Side chains at the interface of a ferroxidase minibinder

The starting design was an 89-residue minibinder that lay with its first and third helices against the strands and nearby loops of a ferroxidase from Protostomia. Every structure and outcome here reflects a computer model's view of the interface, and none is a laboratory measurement.

Target sequence: LTDLEYEKLSDKTLDHLSEVFENIFDSGDFSDIDNDITYSNGVLTVNLGPKLGTYVINKQTPNKQIWLSSPVSGPKRYDYMNGTWLYKYDRMSLNQLLHQEFSKMFKKDFKQFFFDLNDN

Starting binder: PSMEELKEMRAKFAALFNEFLLELADIREELEKKGGISEKSRATVERIRREAEAAKEKFQELFGGNDSVVARSLRFMFADLERKIAEFQ

Folding the sequences together gives this model.
């Protein structure tokens, strides 16, 4: 990736994920969680309260990566490969991991919220 | 200090904490595979401890009385990082 390509792709990804999380919490299923979602300066913070924890997803420009800390699975580095952000050790995309963890955490299906940006 | 400034501080510290968590995870893997960690890795853990303590002190100085959800998430992140550092004691 060139620097310009990385900036466009990473910004698009974090902007999209910010909207995904906003839409999930606007759906009304989470009134008992004092949540807060902030996207600023290349850092997306998804705070789910002290019981569930906080996701931090940030751009890491020097490495051309996206970095994640998950309260469920811990920290991961994602590379852009094959049209998506992949974790090379399990070949799961960032989007797939977040979808899987939210589904387990809240015991419901979030497929309508988590989708791949590759489709126009 | 404003809520906007607090959110900006959280974003800055959250990126730093991701960096520290990843470094500590790499060192934990070294420990699991080799049964110990190098002096370089030990020095890295101590650097992270010092930097985390400095960030926490700055947060407390500027926002210590703030009890918003944003401030609480920062306290959680500091506590989580401290817990992970302690695994190397």
């Amino acid at each position: 990736l060139t620097d310009l390509e990385y900036e466009k792709l990473s910004d698009k990804t974090l902007d999209h994920l910010s909207e995904v999380f906003e839409n999930i919490f606007d759906s009304g299923d989470f009134s008992d969680i004092d949540n807060d979602i902030t996207y600023s300066n290349g850092v997306l913070t998804v705070n789910l309260g002290p019981k569930l924890g906080t996701y931090v997803i940030n751009k890491q420009t020097p490495n051309k990566q996206i970095w994640l800390s998950s309260p469920v699975s811990g920290p991961k580095r994602y590379d852009y490969m094959n049209g998506t952000w992949l974790y090379k050790y399990d070949r799961m995309s960032l989007n797939q991991l977040l979808h899987q963890e939210f589904s387990k955490m809240f015991k419901k299906d979030f497929k309508q919220f988590f989708f791949d940006l590759n489709d126009n | 200090p404003s809520m906007e400034e607090l959110k900006e501080m959280r974003a800055k510290f959250a990126a730093l904490f991701n960096e520290f968590l990843l470094e500590l995870a790499d060192i934990r893997e070294e420990l699991e595979k080799k049964g110990g960690i190098s002096e370089k890795s030990r020095a890295t853990v101590e650097r992270i401890r010092r930097e985390a303590e400095a960030a926490k002190e700055k947060f407390q100085e500027l926002f210590g009385g703030n009890d918003s959800v944003v401030a609480r998430s920062l306290r959680f992140m500091f506590a989580d990082l401290e817990r992970k550092i302690a695994e190397f004691q």

On helix 1, the binder's R10 formed a salt bridge with target D36, hydrogen-bonded to T38 and rested on T45. Its A14 and N18 lay on target V56, with N18 also hydrogen-bonding to the V56 backbone, N58 and S69. Binder E19, L21 and L22 covered a patch made of target W67, P75, K76 and R77, and binder D26 paired with R77. From helix 3, V69, R72 and S73 met the target around D34, D36 and N47. Each candidate was made from the working design, the best so far, and compared with it.

Given N18→R + E23→Y, the model expected greatly diminished binding. It could not place this binder with confidence, so the new contacts were unknown. Binder E23 had only grazed target R77, whereas N18 had held a small hydrogen-bond network. A long arginine probably could not fit where that short amide sat, although the paired change left the cause open.

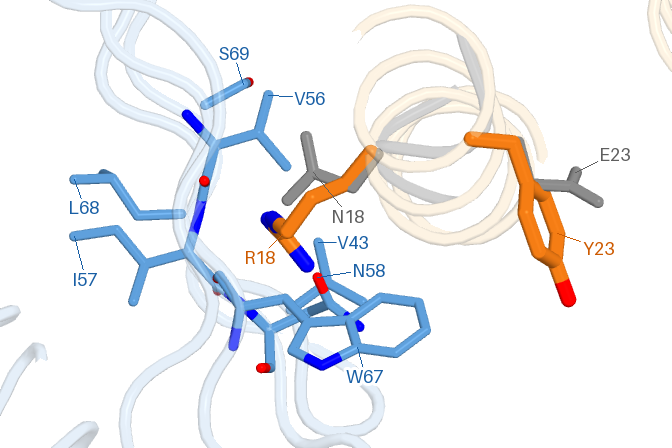
N18→R + E23→Y laid onto the earlier pose near target V56, N58 and S69, with old side chains gray, new ones orange and target residues blue. Only one of the repeated predictions is pictured each time, with dashes for its possible hydrogen bonds; the discussion ignores those that don't recur across predictions.

Against the target, the R72→H + S73→L candidate was predicted to perform far worse than the working design. Binder R72 had formed a salt bridge with target D34, but histidine, shorter and mostly uncharged, made no lasting contact. Leucine added target D36 to the contact that serine had made with N47, setting a greasy group against an acid. Binder N18 also lost its hydrogen bonds to target V56 and S69.

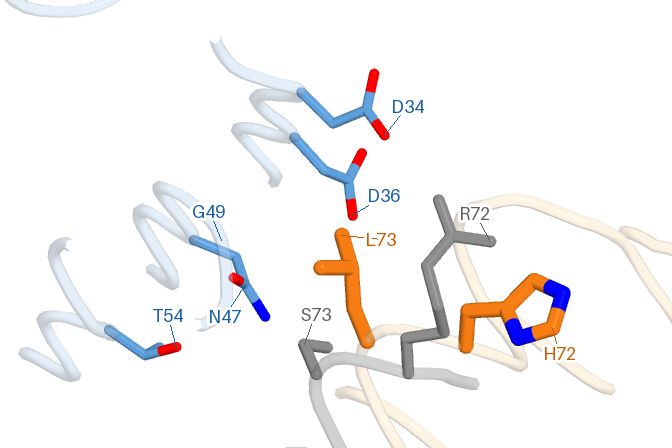
R72→H + S73→L beside target D34, D36 and N47.

N18→G + F76→L, applied to the binder, yielded a much looser predicted complex. No reliable placement emerged. Binder F76 had only brushed target P50, so the likelier cause was glycine, which removed the hydrogen-bonding side chain at position 18 and also tends to destabilize helices.

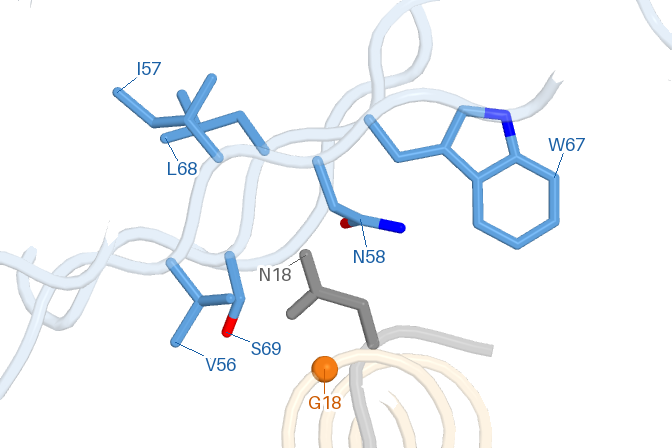
N18→G near target V56, N58 and S69.

Carrying R10→K + R72→W, the binder formed a far weaker modelled interaction than the working design. Lysine kept the salt bridge to target D36 but hydrogen-bonded to T45 in place of T38. Tryptophan gave up the salt bridge to target D34 and found no stable partner. Both replacements at position 72 had thus removed that charge pair and fared badly, though neither was tested alone.

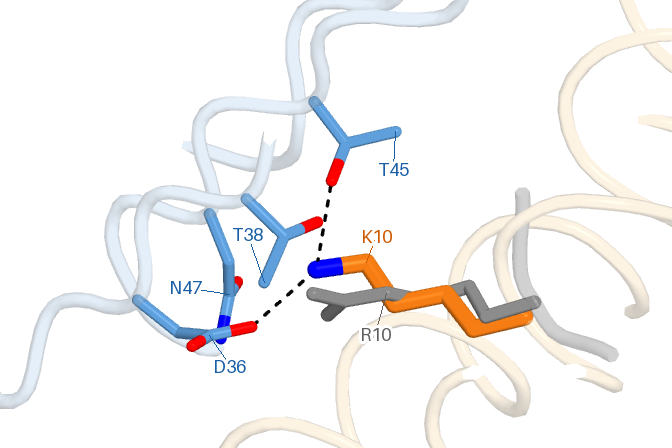
R10→K with target D36, T38 and T45.

Bearing L22→F + F76→S, the binder was predicted to bind much less strongly. Phenylalanine kept leucine's contacts with target W67, P75, K76 and R77 and also reached L68, while position 76 still only skimmed P50. However, binder E19 came off W67, L21 came off P75, and V69 lost its backbone hydrogen bond to N47. The larger ring may have propped its neighbors away from the surface.

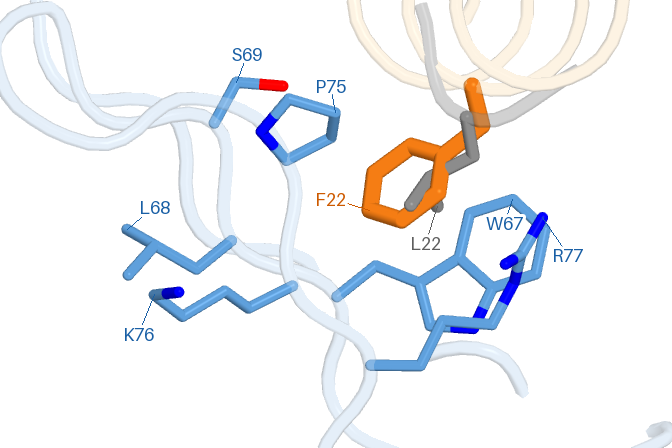
L22→F among target W67, L68, P75, K76 and R77.

The complex with the binder bearing E19→K was predicted to be tighter, and this candidate became the working design. Lysine lay against target W67 just as glutamate had, so the contacts did not explain the gain. A positive side chain can interact favorably with an aromatic face, which offered one possible reason.

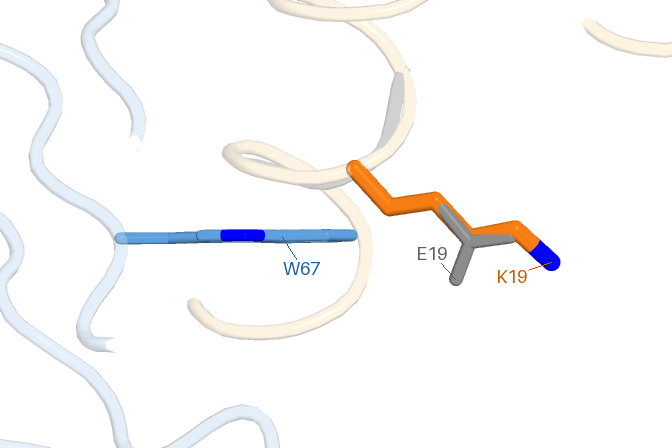
E19→K beside target W67.

Given L22→M + F76→W, the model expected essentially unaltered binding, and neither replacement was kept. Methionine touched the same target residues as leucine. Binder F76 rested on target P50 in the working design, and the larger tryptophan spread over G53, T54 and P71 as well. Either both changes mattered little or their effects cancelled.

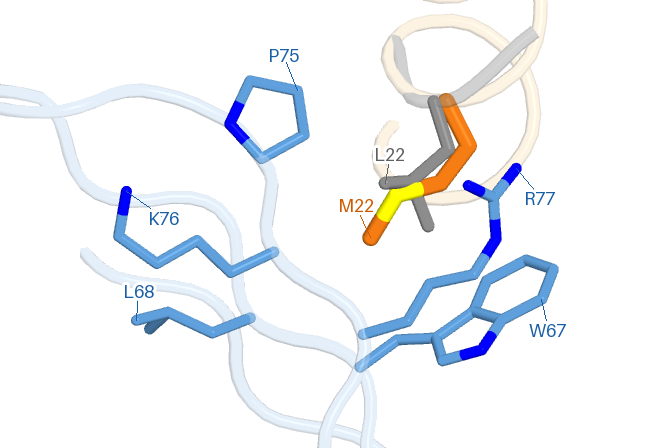
L22→M with target W67, P75, K76 and R77.

The V69→R candidate performed on par with the working design in the prediction and was not adopted. Binder V69 had lain against target D34 and D36, with its backbone hydrogen-bonded to N47. Arginine lost that bond but gained a salt bridge to D34 and a hydrogen bond to the N35 backbone. A charge pair at an exposed edge competes with water, which may explain why it brought no net gain.

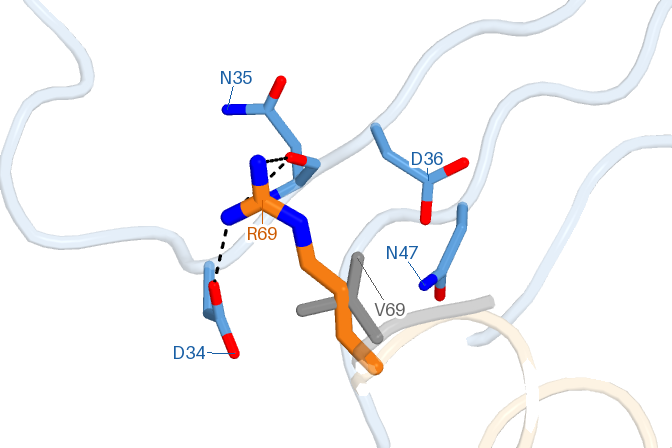
V69→R near target D34, N35, D36 and N47.

L22→M, applied alone, yielded a looser predicted complex. The target partners were again unchanged, so the difference may have lain in fit, with branched leucine filling the site better than flexible methionine. Since the same replacement had broken even alongside F76→W, the tryptophan had apparently offset a real cost.

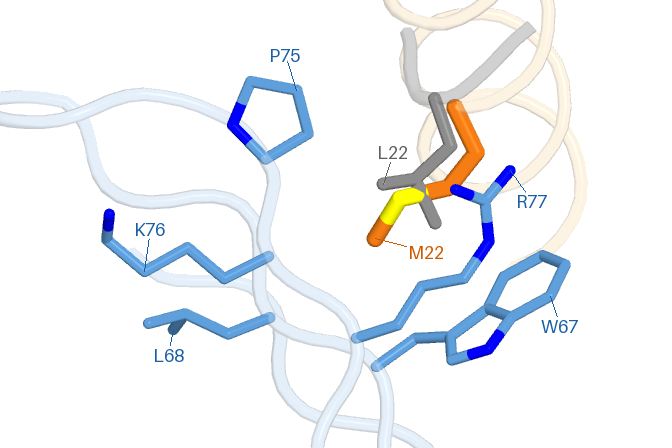
L22→M against target W67, P75, K76 and R77.

Carrying A15→I + L22→M, the binder formed a far weaker predicted interaction. Binder A15 had only just reached target V43 and N58, whereas isoleucine pressed on V43. Methionine kept the usual contacts. The drop exceeded that for L22→M alone, suggesting that the added bulk at position 15 hurt despite making a hydrophobic contact.

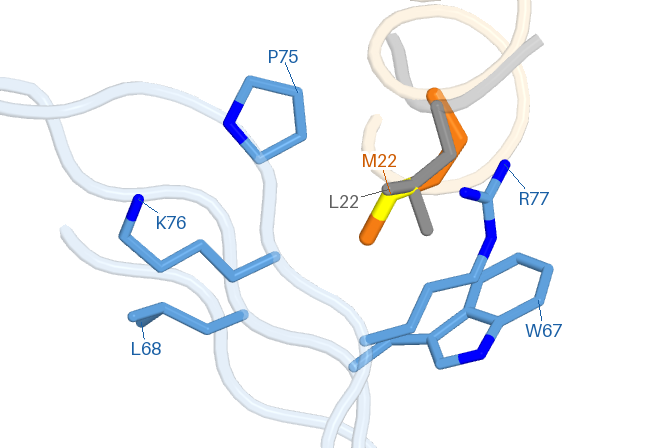
L22→M beside target W67, P75 and R77.

Bearing A14→K + V70→L, the binder was expected to bind much less strongly. The model settled on no trustworthy arrangement. Binder V70 had been marginal, near target D36, but A14 sat directly on V56. A long, charged lysine was plausibly a poor match for that close, nonpolar contact.

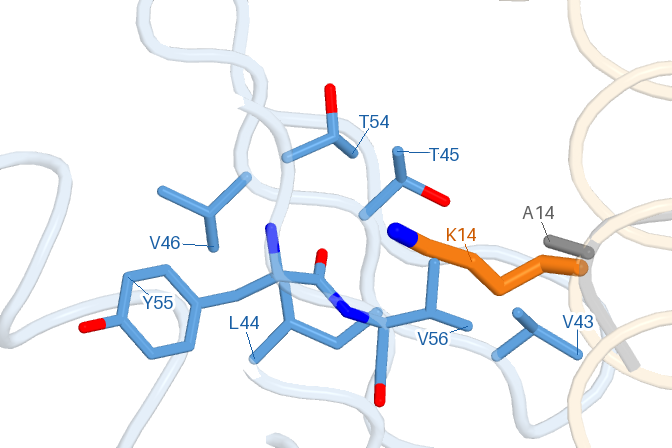
A14→K laid onto the earlier pose near target T45, T54 and V56.

The complex with the binder bearing R10→Y + L22→I was likely far looser, according to the model. The binder adopted a different pose. Tyrosine lay on target V43, having lost arginine's links to D36, T38 and T45, and isoleucine retained only P75 from leucine's patch. Two well-connected positions had changed together, so their shares of the loss could not be separated.

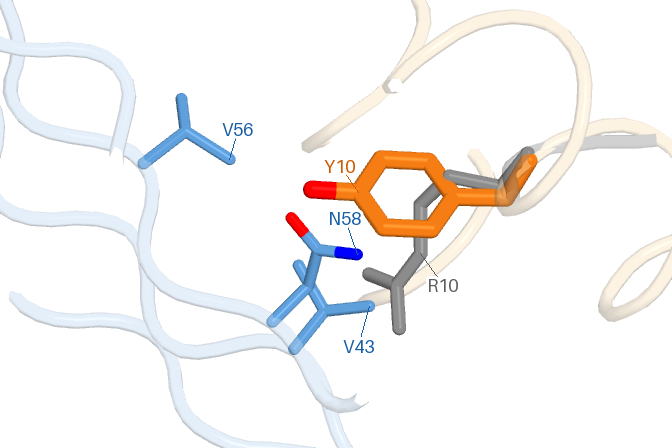
R10→Y with the old binder laid onto the new pose, near target V43, V56 and N58.

Given D26→E, the model expected greatly diminished binding. Both acids formed a salt bridge with target R77, so the contacts did not account for the loss. The extra methylene may have worsened the geometry or added flexibility. Even a conservative replacement could be costly.

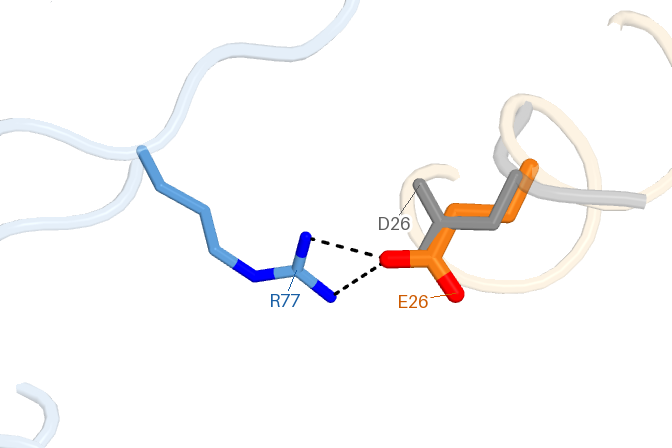
D26→E facing target R77.

The A11→S + F76→W candidate was predicted to perform better than the working design and took its place, with K19 retained. Serine, like alanine, only brushed target S40 and V43, and now also grazed T38. Tryptophan again extended the contact from target P50 to G53, T54 and P71, a proline-rich and glycine-lined surface suited to a broad, flat ring. The earlier comparison of L22→M with and without F76→W pointed to tryptophan as the likelier contributor, though serine was never tested alone.

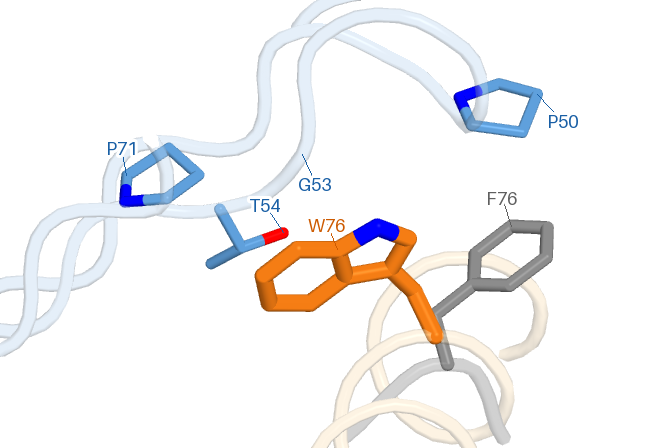
F76→W with target P50, G53, T54 and P71.

A14→Y + L22→Q, applied to this design, yielded a much looser predicted complex. Tyrosine reached target T45 and T54 in addition to V56, and glutamine hydrogen-bonded to the backbone of L68 and K76. Yet binder F17, which lay on target V56 and S69 in the working design, lost both contacts, and R10 left T45. Tyrosine may have crowded these neighbors, while glutamine put a polar group where leucine had supplied hydrophobic cover.

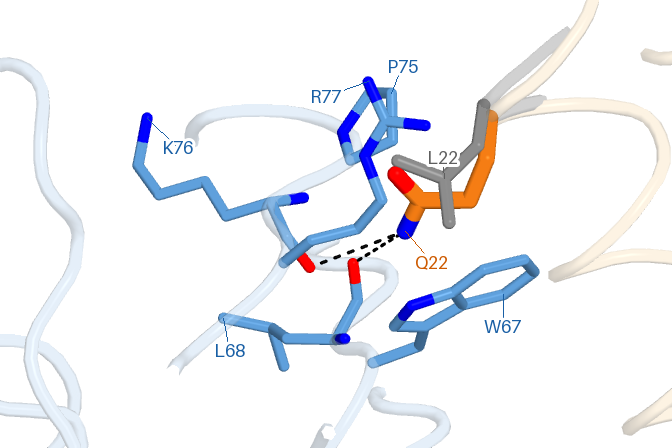
L22→Q among target W67, L68, P75, K76 and R77.

Carrying V69→S, the binder formed a modelled interaction that roughly matched the working design's, and valine stayed. Serine traded valine's packing on target D34 and D36 for a hydrogen bond to D36, while keeping the backbone bond to N47. With valine, arginine and serine all faring alike, this position appeared tolerant.

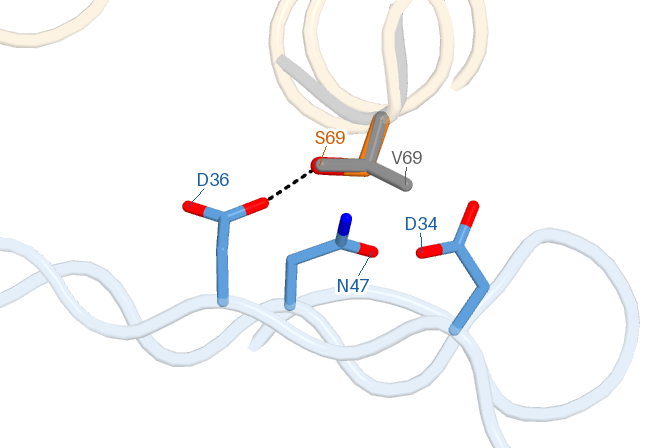
V69→S beside target D34, D36 and N47.

Bearing R10→V + V69→N, the binder was predicted to bind much less strongly. Valine at position 10 held no consistent contact, and asparagine only skirted target D34, N35 and N47. Binder F17 also left target V56 and S69, and W76 left P71. Since position 69 had accepted other replacements, losing R10 and its salt bridge was the more plausible cause.

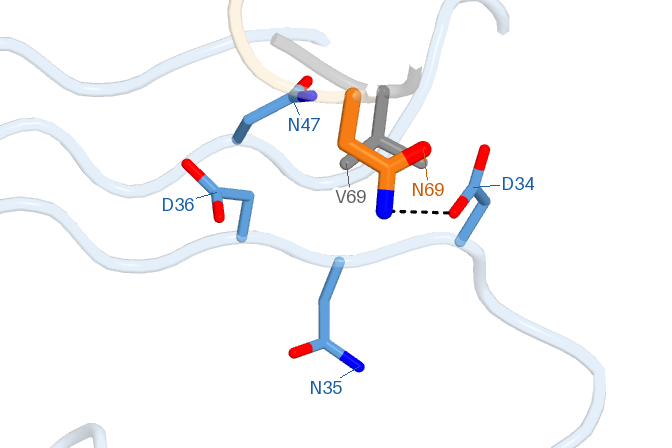
V69→N near target D34, N35 and N47.

The complex with the binder bearing R10→Y + S73→R was modelled as far looser. Tyrosine touched target T38 and hydrogen-bonded to T45, but could not replace the salt bridge to D36. Arginine at position 73 stayed on target N47 and added hydrogen bonds and a salt bridge to D34. Meanwhile binder A14 slipped off target V56, F17 off S69, and V69 off D36. The new polar contacts evidently did not make up for what was lost.

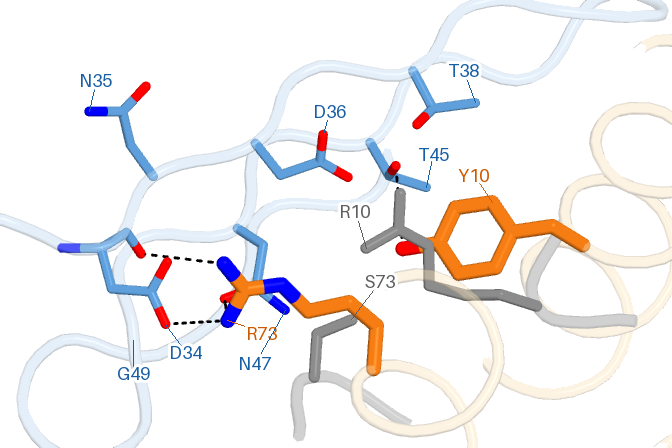
R10→Y + S73→R with target D34, D36, T38, T45 and N47.

Given N18→D, the model expected greatly diminished binding. It found no dependable placement. In the working design, binder N18 hydrogen-bonded to target N58 and to the backbone of V56, W67 and S69. Aspartate has nearly the same shape, but it cannot donate hydrogen bonds to backbone carbonyls, and its charge is costly to bury. This single replacement suggested that the amide itself mattered, consistent with the arginine and glycine candidates.

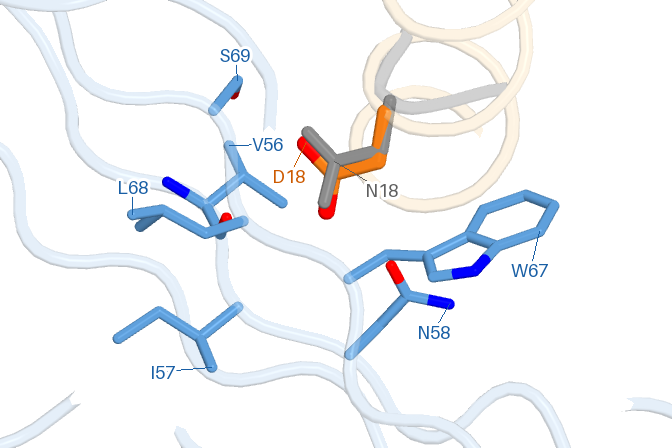
N18→D laid onto the earlier pose near target V56, N58, W67 and S69.

The best design overall carried A11→S + E19→K + F76→W. Its predicted binding was far better than that of the start, and its interface was modelled with confidence.

Final binder: PSMEELKEMRSKFAALFNKFLLELADIREELEKKGGISEKSRATVERIRREAEAAKEKFQELFGGNDSVVARSLRWMFADLERKIAEFQ

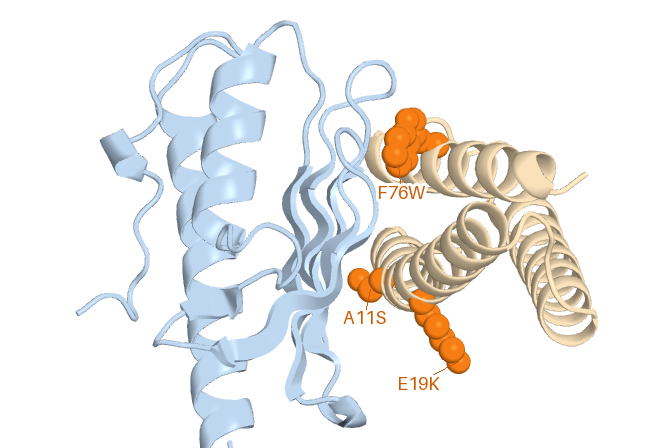
The whole final complex, with the target pale blue, the binder pale orange and side chains that differ from the start as orange spheres.

On helix 1, the predictions favored asparagine at binder position 18, bonding to the target strands around V56, N58 and S69, with F17 alongside. They favored leucine at 22 on the W67 and P75 patch, lysine at 19 against W67, and aspartate at 26 opposite R77. On helix 3 they favored tryptophan at 76, across target P50, G53, T54 and P71, while position 69 allowed some variety. Arginines at 10 and 72, paired with target D36 and D34, also looked worth keeping, although that evidence came only from paired replacements.

The changes to avoid, by these predictions, were loss of the amide at 18, removal of either arginine, a longer acid at 26, substitutes for leucine at 22, and probably added bulk at 14, 15 or 73. Extra contacts often came with weaker predicted binding, so a side chain had to fit its own site without displacing its neighbors.